Substitutions in a minibinder against a MOSC domain protein

The target, a MOSC domain-containing protein from Dermacoccaceae, or possibly one domain of it: MTMRVVHLAIYPEKGAPGVDLSTVAVEQEGLAGDRRKKAAIHLVTMPDMDQDDPPRANIVVDTAGTDLESLVGQQLQLGTVTLGVTQRPSNCPGIYADVIRPGQVSVGDDIDVTAPDQTD

The starting binder, 86 residues long: NLLLPLSREERRLIADAYRRFRRRFRRENGLEGREARAQFLFKFRRYLRRRFKKRPAIRRWLRRIRSSDEFYRELEELFREFREEQ

The predicted pose of the binder on its target:
Amino acid sequence: MTMRVVHLAIYPEKGAPGVDLSTVAVEQEGLAGDRRKKAAIHLVTMPDMDQDDPPRANIVVDTAGTDLESLVGQQLQLGTVTLGVTQRPSNCPGIYADVIRPGQVSVGDDIDVTAPDQTD
Amino acid sequence: NLLLPLSREERRLIADAYRRFRRRFRRENGLEGREARAQFLFKFRRYLRRRFKKRPAIRRWLRRIRSSDEFYRELEELFREFREEQ
């Protein structure tokens, strides 16, 4: 897998500008400092950001051609974090995920699709 | 080849933008390591989209690029095309 984190952001307040981060703690509820929402983490691709009104996403992913939609139901390993991909949003691009294992993620981290009983 | 639909003028415009943006980014932020390169490519992609909003062929080319590695290879190829020597 050649998927990679290319951008991280949090949105502490509804309607306020986002905060770009180079690294961030990922807690059970989502990225540290992010506003609490039903979905813990929102991931999109670089092309998804090619809009006049881009999605307010937490993690922008370089997918190396993989369709993020195909990852629903799978787990992602990035940095020291494990995410469970839950669903597509109804009104915006990308995917939502829950946090399975908290940890730290940084821009430039590889993203691996993993089975639950593997670490590598 | 993703570059084939672009005219020579369009390719030169992208190469010139890449050269200047890369120089500025390196000066202000550095370009060492995977993190810096990832940040550069993400920011440059958004810059190009804004810079060339009246250039549909360039914007269409950008939409077809699906990965950072592909984007970087395209940009380096353009850079070499217009800066083959010194």

The site spans target strand residues R4, V6, H7, V60 and D62, a helical stretch around M49 and D50, and loop residues including D52, V107 and D110. The binder lays its second helix across this surface, with further contacts near the start of its fourth helix. All structures and outcomes here are computer predictions of binding, based on how a model rates the interface, and none is measured. Each variant is built on and compared with the parent sequence, meaning the best design up to that point.

Variant 1. Problem: Binder E35, in the second helix, rests against target V107. What does E35Q do? Solution: The variant is predicted to bind better and becomes the parent sequence. Q35 still meets V107 and also reaches target S22, hydrogen bonding to its backbone. An amide can donate a hydrogen bond where a carboxylate cannot, which may explain the gain.

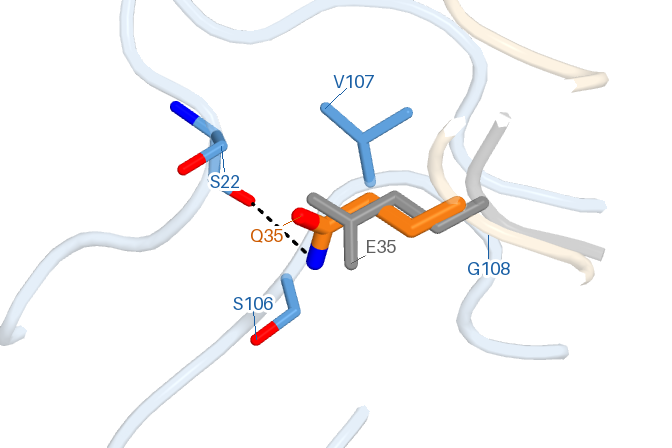
E35Q is shown near target S22, S106, V107 and G108, with the old side chain gray, the new one orange and target residues blue. Only one of the repeated predictions is pictured each time, with dashes for its possible hydrogen bonds; the text goes by what most predictions agree on, which may be fewer bonds.

Variant 2. Problem: Binder loop residue R66 grazes target M46, D62, A64 and G65, while D69, in the binder's fourth helix, forms a salt bridge with target R4. How do R66Q and D69S fare together? Solution: The ranking hardly moves, so the parent sequence stays. Q66 remains at the fringe, and S69 gives up the salt bridge and only brushes target D62. That bridge appears dispensable.

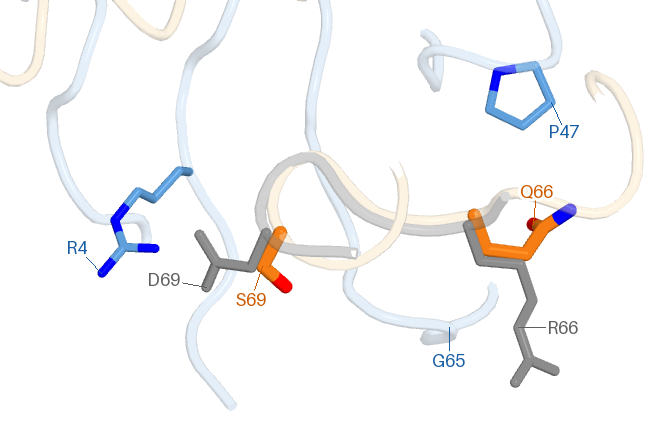
R66Q and D69S are shown with target R4, P47 and G65.

Variant 3. Problem: Binder F42, in the second helix, nestles against target H7, M49 and V60. What follows from F42L? Solution: Predicted binding is far weaker, and F42 is kept. The variant cannot be placed on the target with confidence, so its contacts are unknown. Leucine is hydrophobic too, which suggests that this patch also needs the size or flat face of the ring.

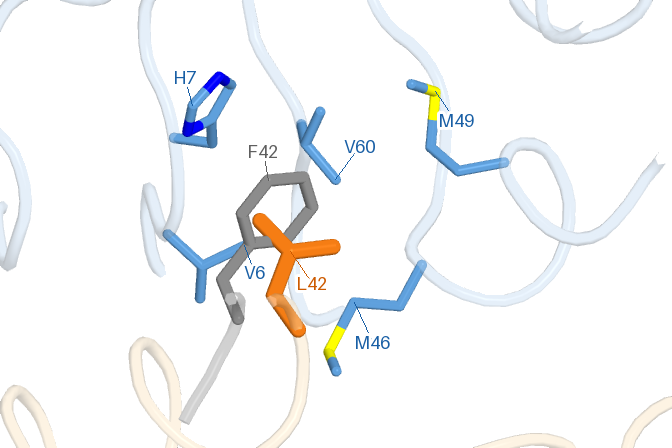
F42L is shown among target V6, H7, M46, M49 and V60.

Variant 4. Problem: Binder Q35 touches target S22 and V107, and binder F42 covers target H7, M49 and V60. What happens with Q35R and F42E? Solution: The pair ranks far worse and is dropped. No reliable bound arrangement emerges. Burying a carboxylate against a largely nonpolar patch is probably costly, though R35 may share the blame.

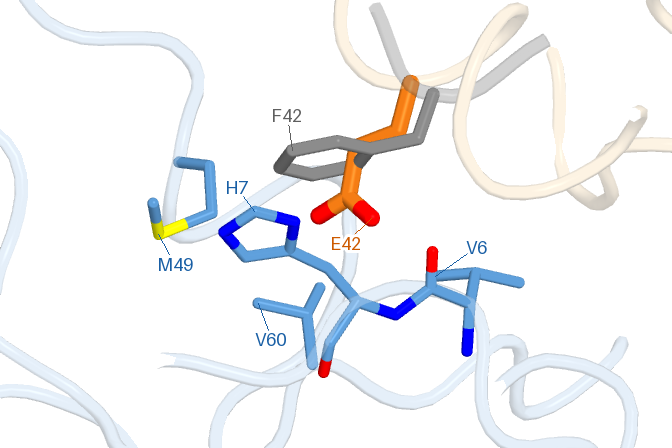
F42E, laid onto the parent sequence's pose, is shown with target V6, H7, M49 and V60.

Variant 5. Problem: F42M replaces the binder's ring against target H7, M49 and V60, and R66M changes the loop residue skimming target M46, D62, A64 and G65. How does this variant compare? Solution: It is predicted to bind worse, and neither substitution is kept. M42 touches target V6, H7 and V60 but misses M49. M66 settles on target P47, while binder S67 leaves target A64. Flexible methionine may be only a partial substitute for the ring, although the two substitutions are not separated.

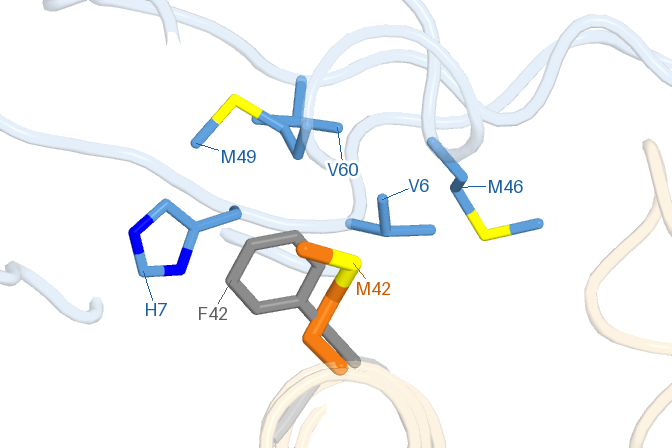
F42M appears beside target V6, H7, M46, M49 and V60.

Variant 6. Problem: Binder R34, in the second helix, pairs with target D110, hydrogen bonds to the backbone of G108 and lies near the like charge of R4. Binder F42 sits on target H7, M49 and V60. What comes of R34K with F42S? Solution: This combination is expected to hurt greatly, and the parent sequence stands. The binder has no dependable modelled position. Small, polar serine probably leaves the nonpolar patch uncovered, and the effect of lysine cannot be judged separately.

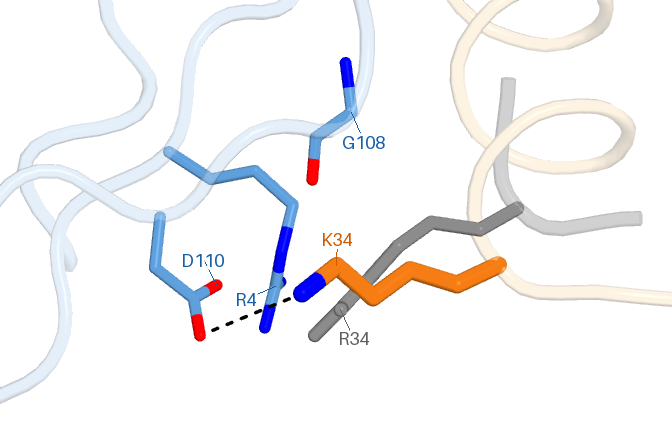
R34K is shown with target R4, G108 and D110.

Variant 7. Problem: Binder A38, in the second helix, scarcely reaches target V5, V6, V107 and G108. S68, in the binder's fourth helix, hydrogen bonds to target D62 through both backbone and side chain. What do A38Y and S68V bring? Solution: The variant is predicted to bind far more tightly, and both substitutions carry forward. Y38 hydrogen bonds to target R4 and lies against R4, V6 and G108. V68 keeps the backbone bond to target D62 and contacts V6 and D62. Binder F42 now also meets target V6, binder R34 meets target R4, and binder R45 meets target M46, while binder S67 loses target A64. Fuller burial of V6 is a plausible reason, with the credit belonging to the pair.

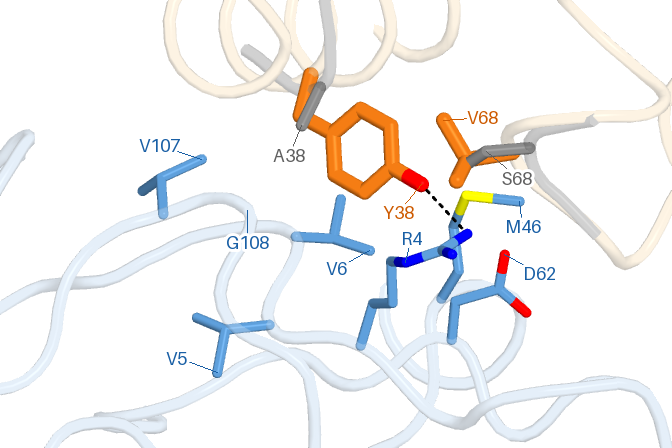
A38Y and S68V are shown with target R4, V5, V6, M46, D62, V107 and G108.

Variant 8. Problem: Binder F42 now contacts target V6, H7, M49 and V60, and binder R66 leans on target P47. Where do F42N and R66I leave the design? Solution: It ranks far worse, so both are discarded. N42 hydrogen bonds to target H7 but loses the other partners, while I66 stays on P47. Binder R46 gains a salt bridge to target D20, and binder R49 a hydrogen bond to the backbone of target Q51. These polar gains apparently cannot replace the ring's nonpolar packing.

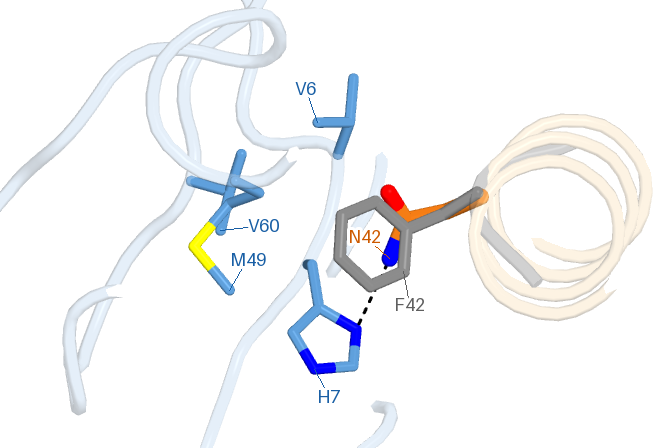
F42N is drawn with target V6, H7, M49 and V60.

Variant 9. Problem: Binder loop residue L2 has no lasting target contact, and binder R66 rests on target P47. What is the effect of L2F and R66L? Solution: Predicted binding is about the same, and the parent sequence is retained. F2 finds no steady partner, and L66 only skims target M46, P47, D62, A64 and G65. Both positions seem peripheral.

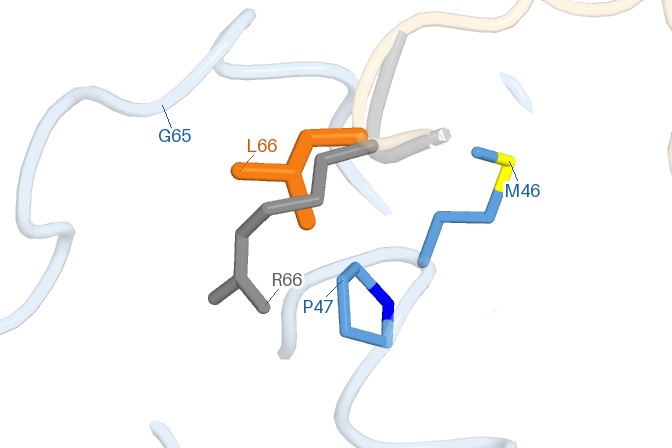
R66L is shown near target M46, P47 and G65.

Variant 10. Problem: Binder Q35 touches target V107 and bonds to the backbone of S22, while binder F42 lies on target V6, H7, M49 and V60. How does Q35E with F42V rank? Solution: It falls far below the parent sequence and is set aside. The binder shifts on the target. V42 reaches only V6, E35 pairs with target R4, and binder R34 loses its contacts with target R4 and G108. New polar links form to target H7, D50 and D62. Valine is probably too short to span the patch, and undoing the earlier E35Q gain may add to the cost.

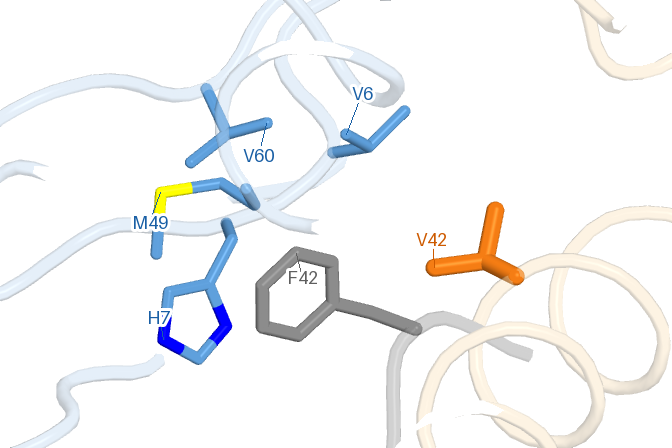
F42V appears with target V6, H7, M49 and V60.

Variant 11. Problem: Binder K43, in the second helix, brushes target D20, and binder R66 contacts target P47. What do K43Y and R66W change? Solution: The variant ranks about level and is not adopted. Y43 lies against target H7 and hydrogen bonds to D20, while W66 stays on P47. The contacts do not explain why these additions bring no gain.

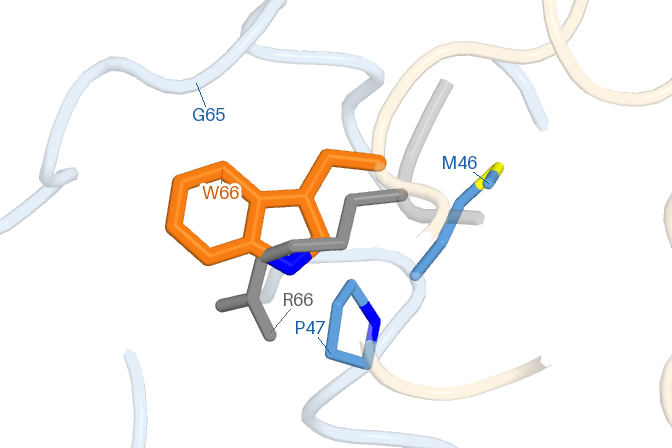
R66W is drawn beside target M46, P47 and G65.

Variant 12. Problem: Binder F21, in the first helix, makes no steady target contact, and binder R66 sits against target P47. What results from F21I and R66E? Solution: Together they are expected to help, and both enter the parent sequence. I21 remains off the interface and E66 still touches P47. Binder R46 gains a salt bridge to target D20. Binder R49 moves its hydrogen bond from the backbone of target D50 to that of M49 and loses its bridge to D52, and binder Q35 no longer packs against target S22. These mixed changes offer no clear cause, though an indirect adjustment of the binder's helices is possible.

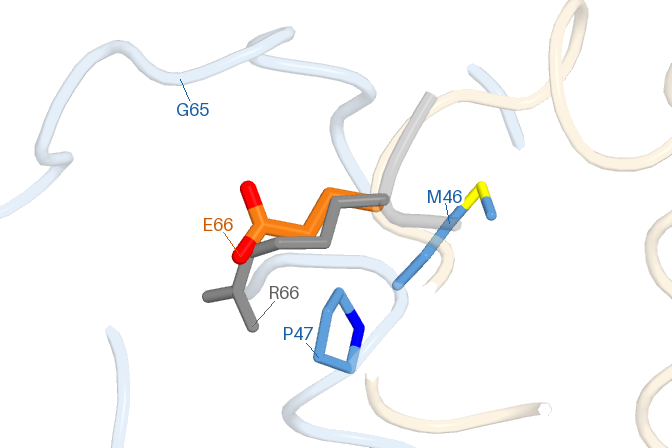
R66E is shown with target M46, P47 and G65.

Variant 13. Problem: Binder Q39, in the second helix, touches target S22 and V107, while R83, in the binder's fourth helix, has no regular target partner. How do Q39G and R83G fare? Solution: The variant is predicted to bind far more weakly and is dropped. G39 hardly reaches V107, binder F42 loses target V6, and binder E66 loses target P47, although binder R49 regains target D52. Glycine removes side-chain packing and tends to destabilize helices, so either substitution could contribute.

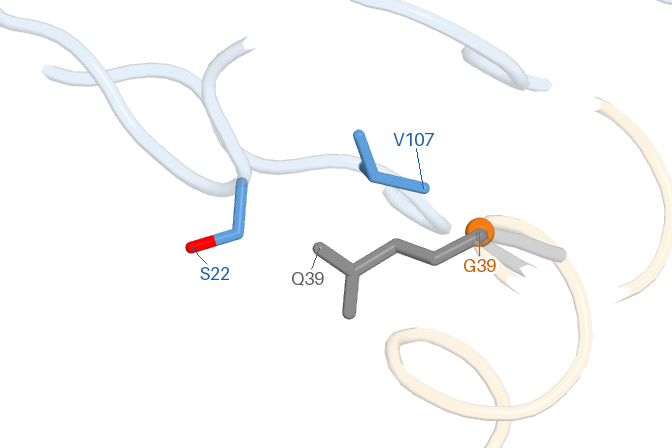
Q39G is shown beside target S22 and V107.

Variant 14. Problem: Binder L41, in the second helix, lacks steady target contact, and L62, in the binder's third helix, grazes target D50. What happens with L41A and L62F? Solution: The pair ranks better and is carried forward. F62 rests against D50, and binder R49 gains target P54 and a hydrogen bond to the backbone of Q51, while binder E66 leaves target P47. The larger ring may fill out this edge of the interface, but A41 could also alter how the helices settle.

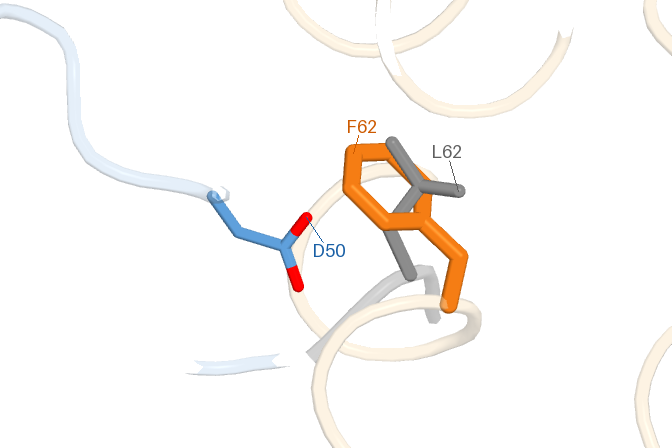
L62F is shown with target D50.

Variant 15. Problem: Binder R34 lies against target R4 and G108, bonds to the G108 backbone and forms a salt bridge with D110. Binder Q39 touches target V107. What do R34D and Q39Y do? Solution: Predicted binding is worse, so the parent sequence holds. D34 pairs with target R4 but gives up G108 and D110. Y39 meets target S22 and V107, binder K43 bridges to target D20, and binder E66 returns to target P47. Arginine's contacts may be worth more than relieving its repulsion with R4, though the tyrosine's share is unknown.

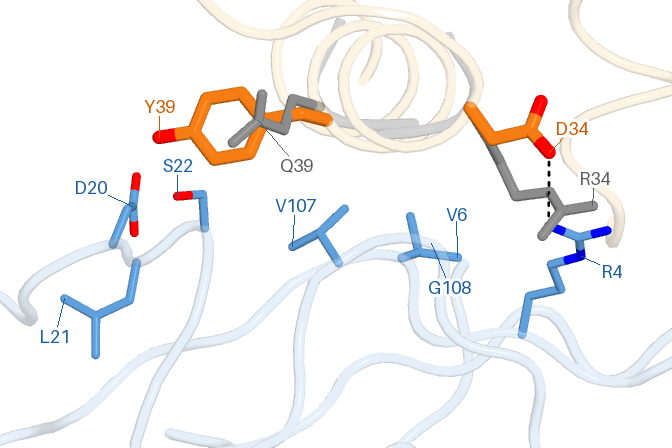
R34D and Q39Y are drawn with target R4, V6, D20, L21, S22, V107 and G108.

Variant 16. Problem: Binder R63, in the third helix, touches target D50 and hydrogen bonds to its backbone, while binder loop residue S67 skims target M46 and D62. How do R63K and S67Q compare? Solution: The ranking is essentially unchanged, and neither is kept. K63 touches D50 without the hydrogen bond, and Q67 lies against target D62 and A64. Binder E66 gains target P47, while binder Y38 loses target G108. Small gains and losses may cancel.

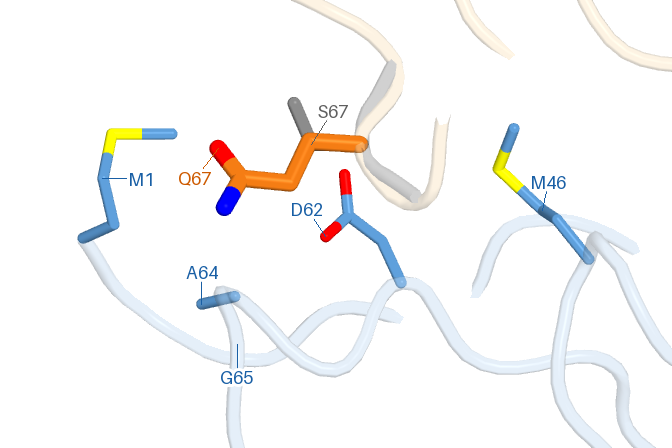
S67Q is shown near target M1, M46, D62, A64 and G65.

The best design overall is variant 14, which carries F21I, E35Q, A38Y, L41A, L62F, R66E and S68V. It ranks far better than the start, and its interface is predicted with confidence.

Its sequence: NLLLPLSREERRLIADAYRRIRRRFRRENGLEGRQARYQFAFKFRRYLRRRFKKRPAIRRWFRRIESVDEFYRELEELFREFREEQ

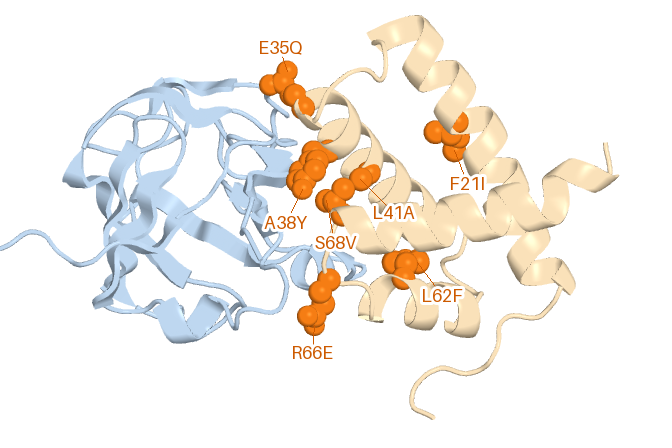
The whole final complex is shown with the target pale blue, the binder pale orange and the side chains that differ from the start as orange spheres.

The predictions favor a binder that covers the target's largely nonpolar patch at V6, H7, M49 and V60 with phenylalanine at position 42. Every variant replacing that ring ranks lower, though only leucine is tried alone. Beside it, binder Y38 and V68 are favored as a pair: an aromatic side chain that can hydrogen bond to target R4, and a compact nonpolar one that joins it over target V6.

Around this core, the favored contacts are mostly polar. On one side, binder Q35 offers a neutral amide to the backbone of target S22, binder R34 reaches target G108 and D110, and binder Q39 covers target V107. On the other, binder R45, R49, R59 and R63 engage the acidic target stretch from D50 to D52, with binder F62 alongside. Binder R46 pairs with target D20. Several of these roles rest on modelled contacts alone, and binder position 66 seems to accept varied side chains.

The predictions argue against smaller or polar residues at binder position 42 and, less directly, against glycine in the helices or an acid at position 34. They also suggest that extra hydrogen bonds and salt bridges do not make up for lost packing at the center.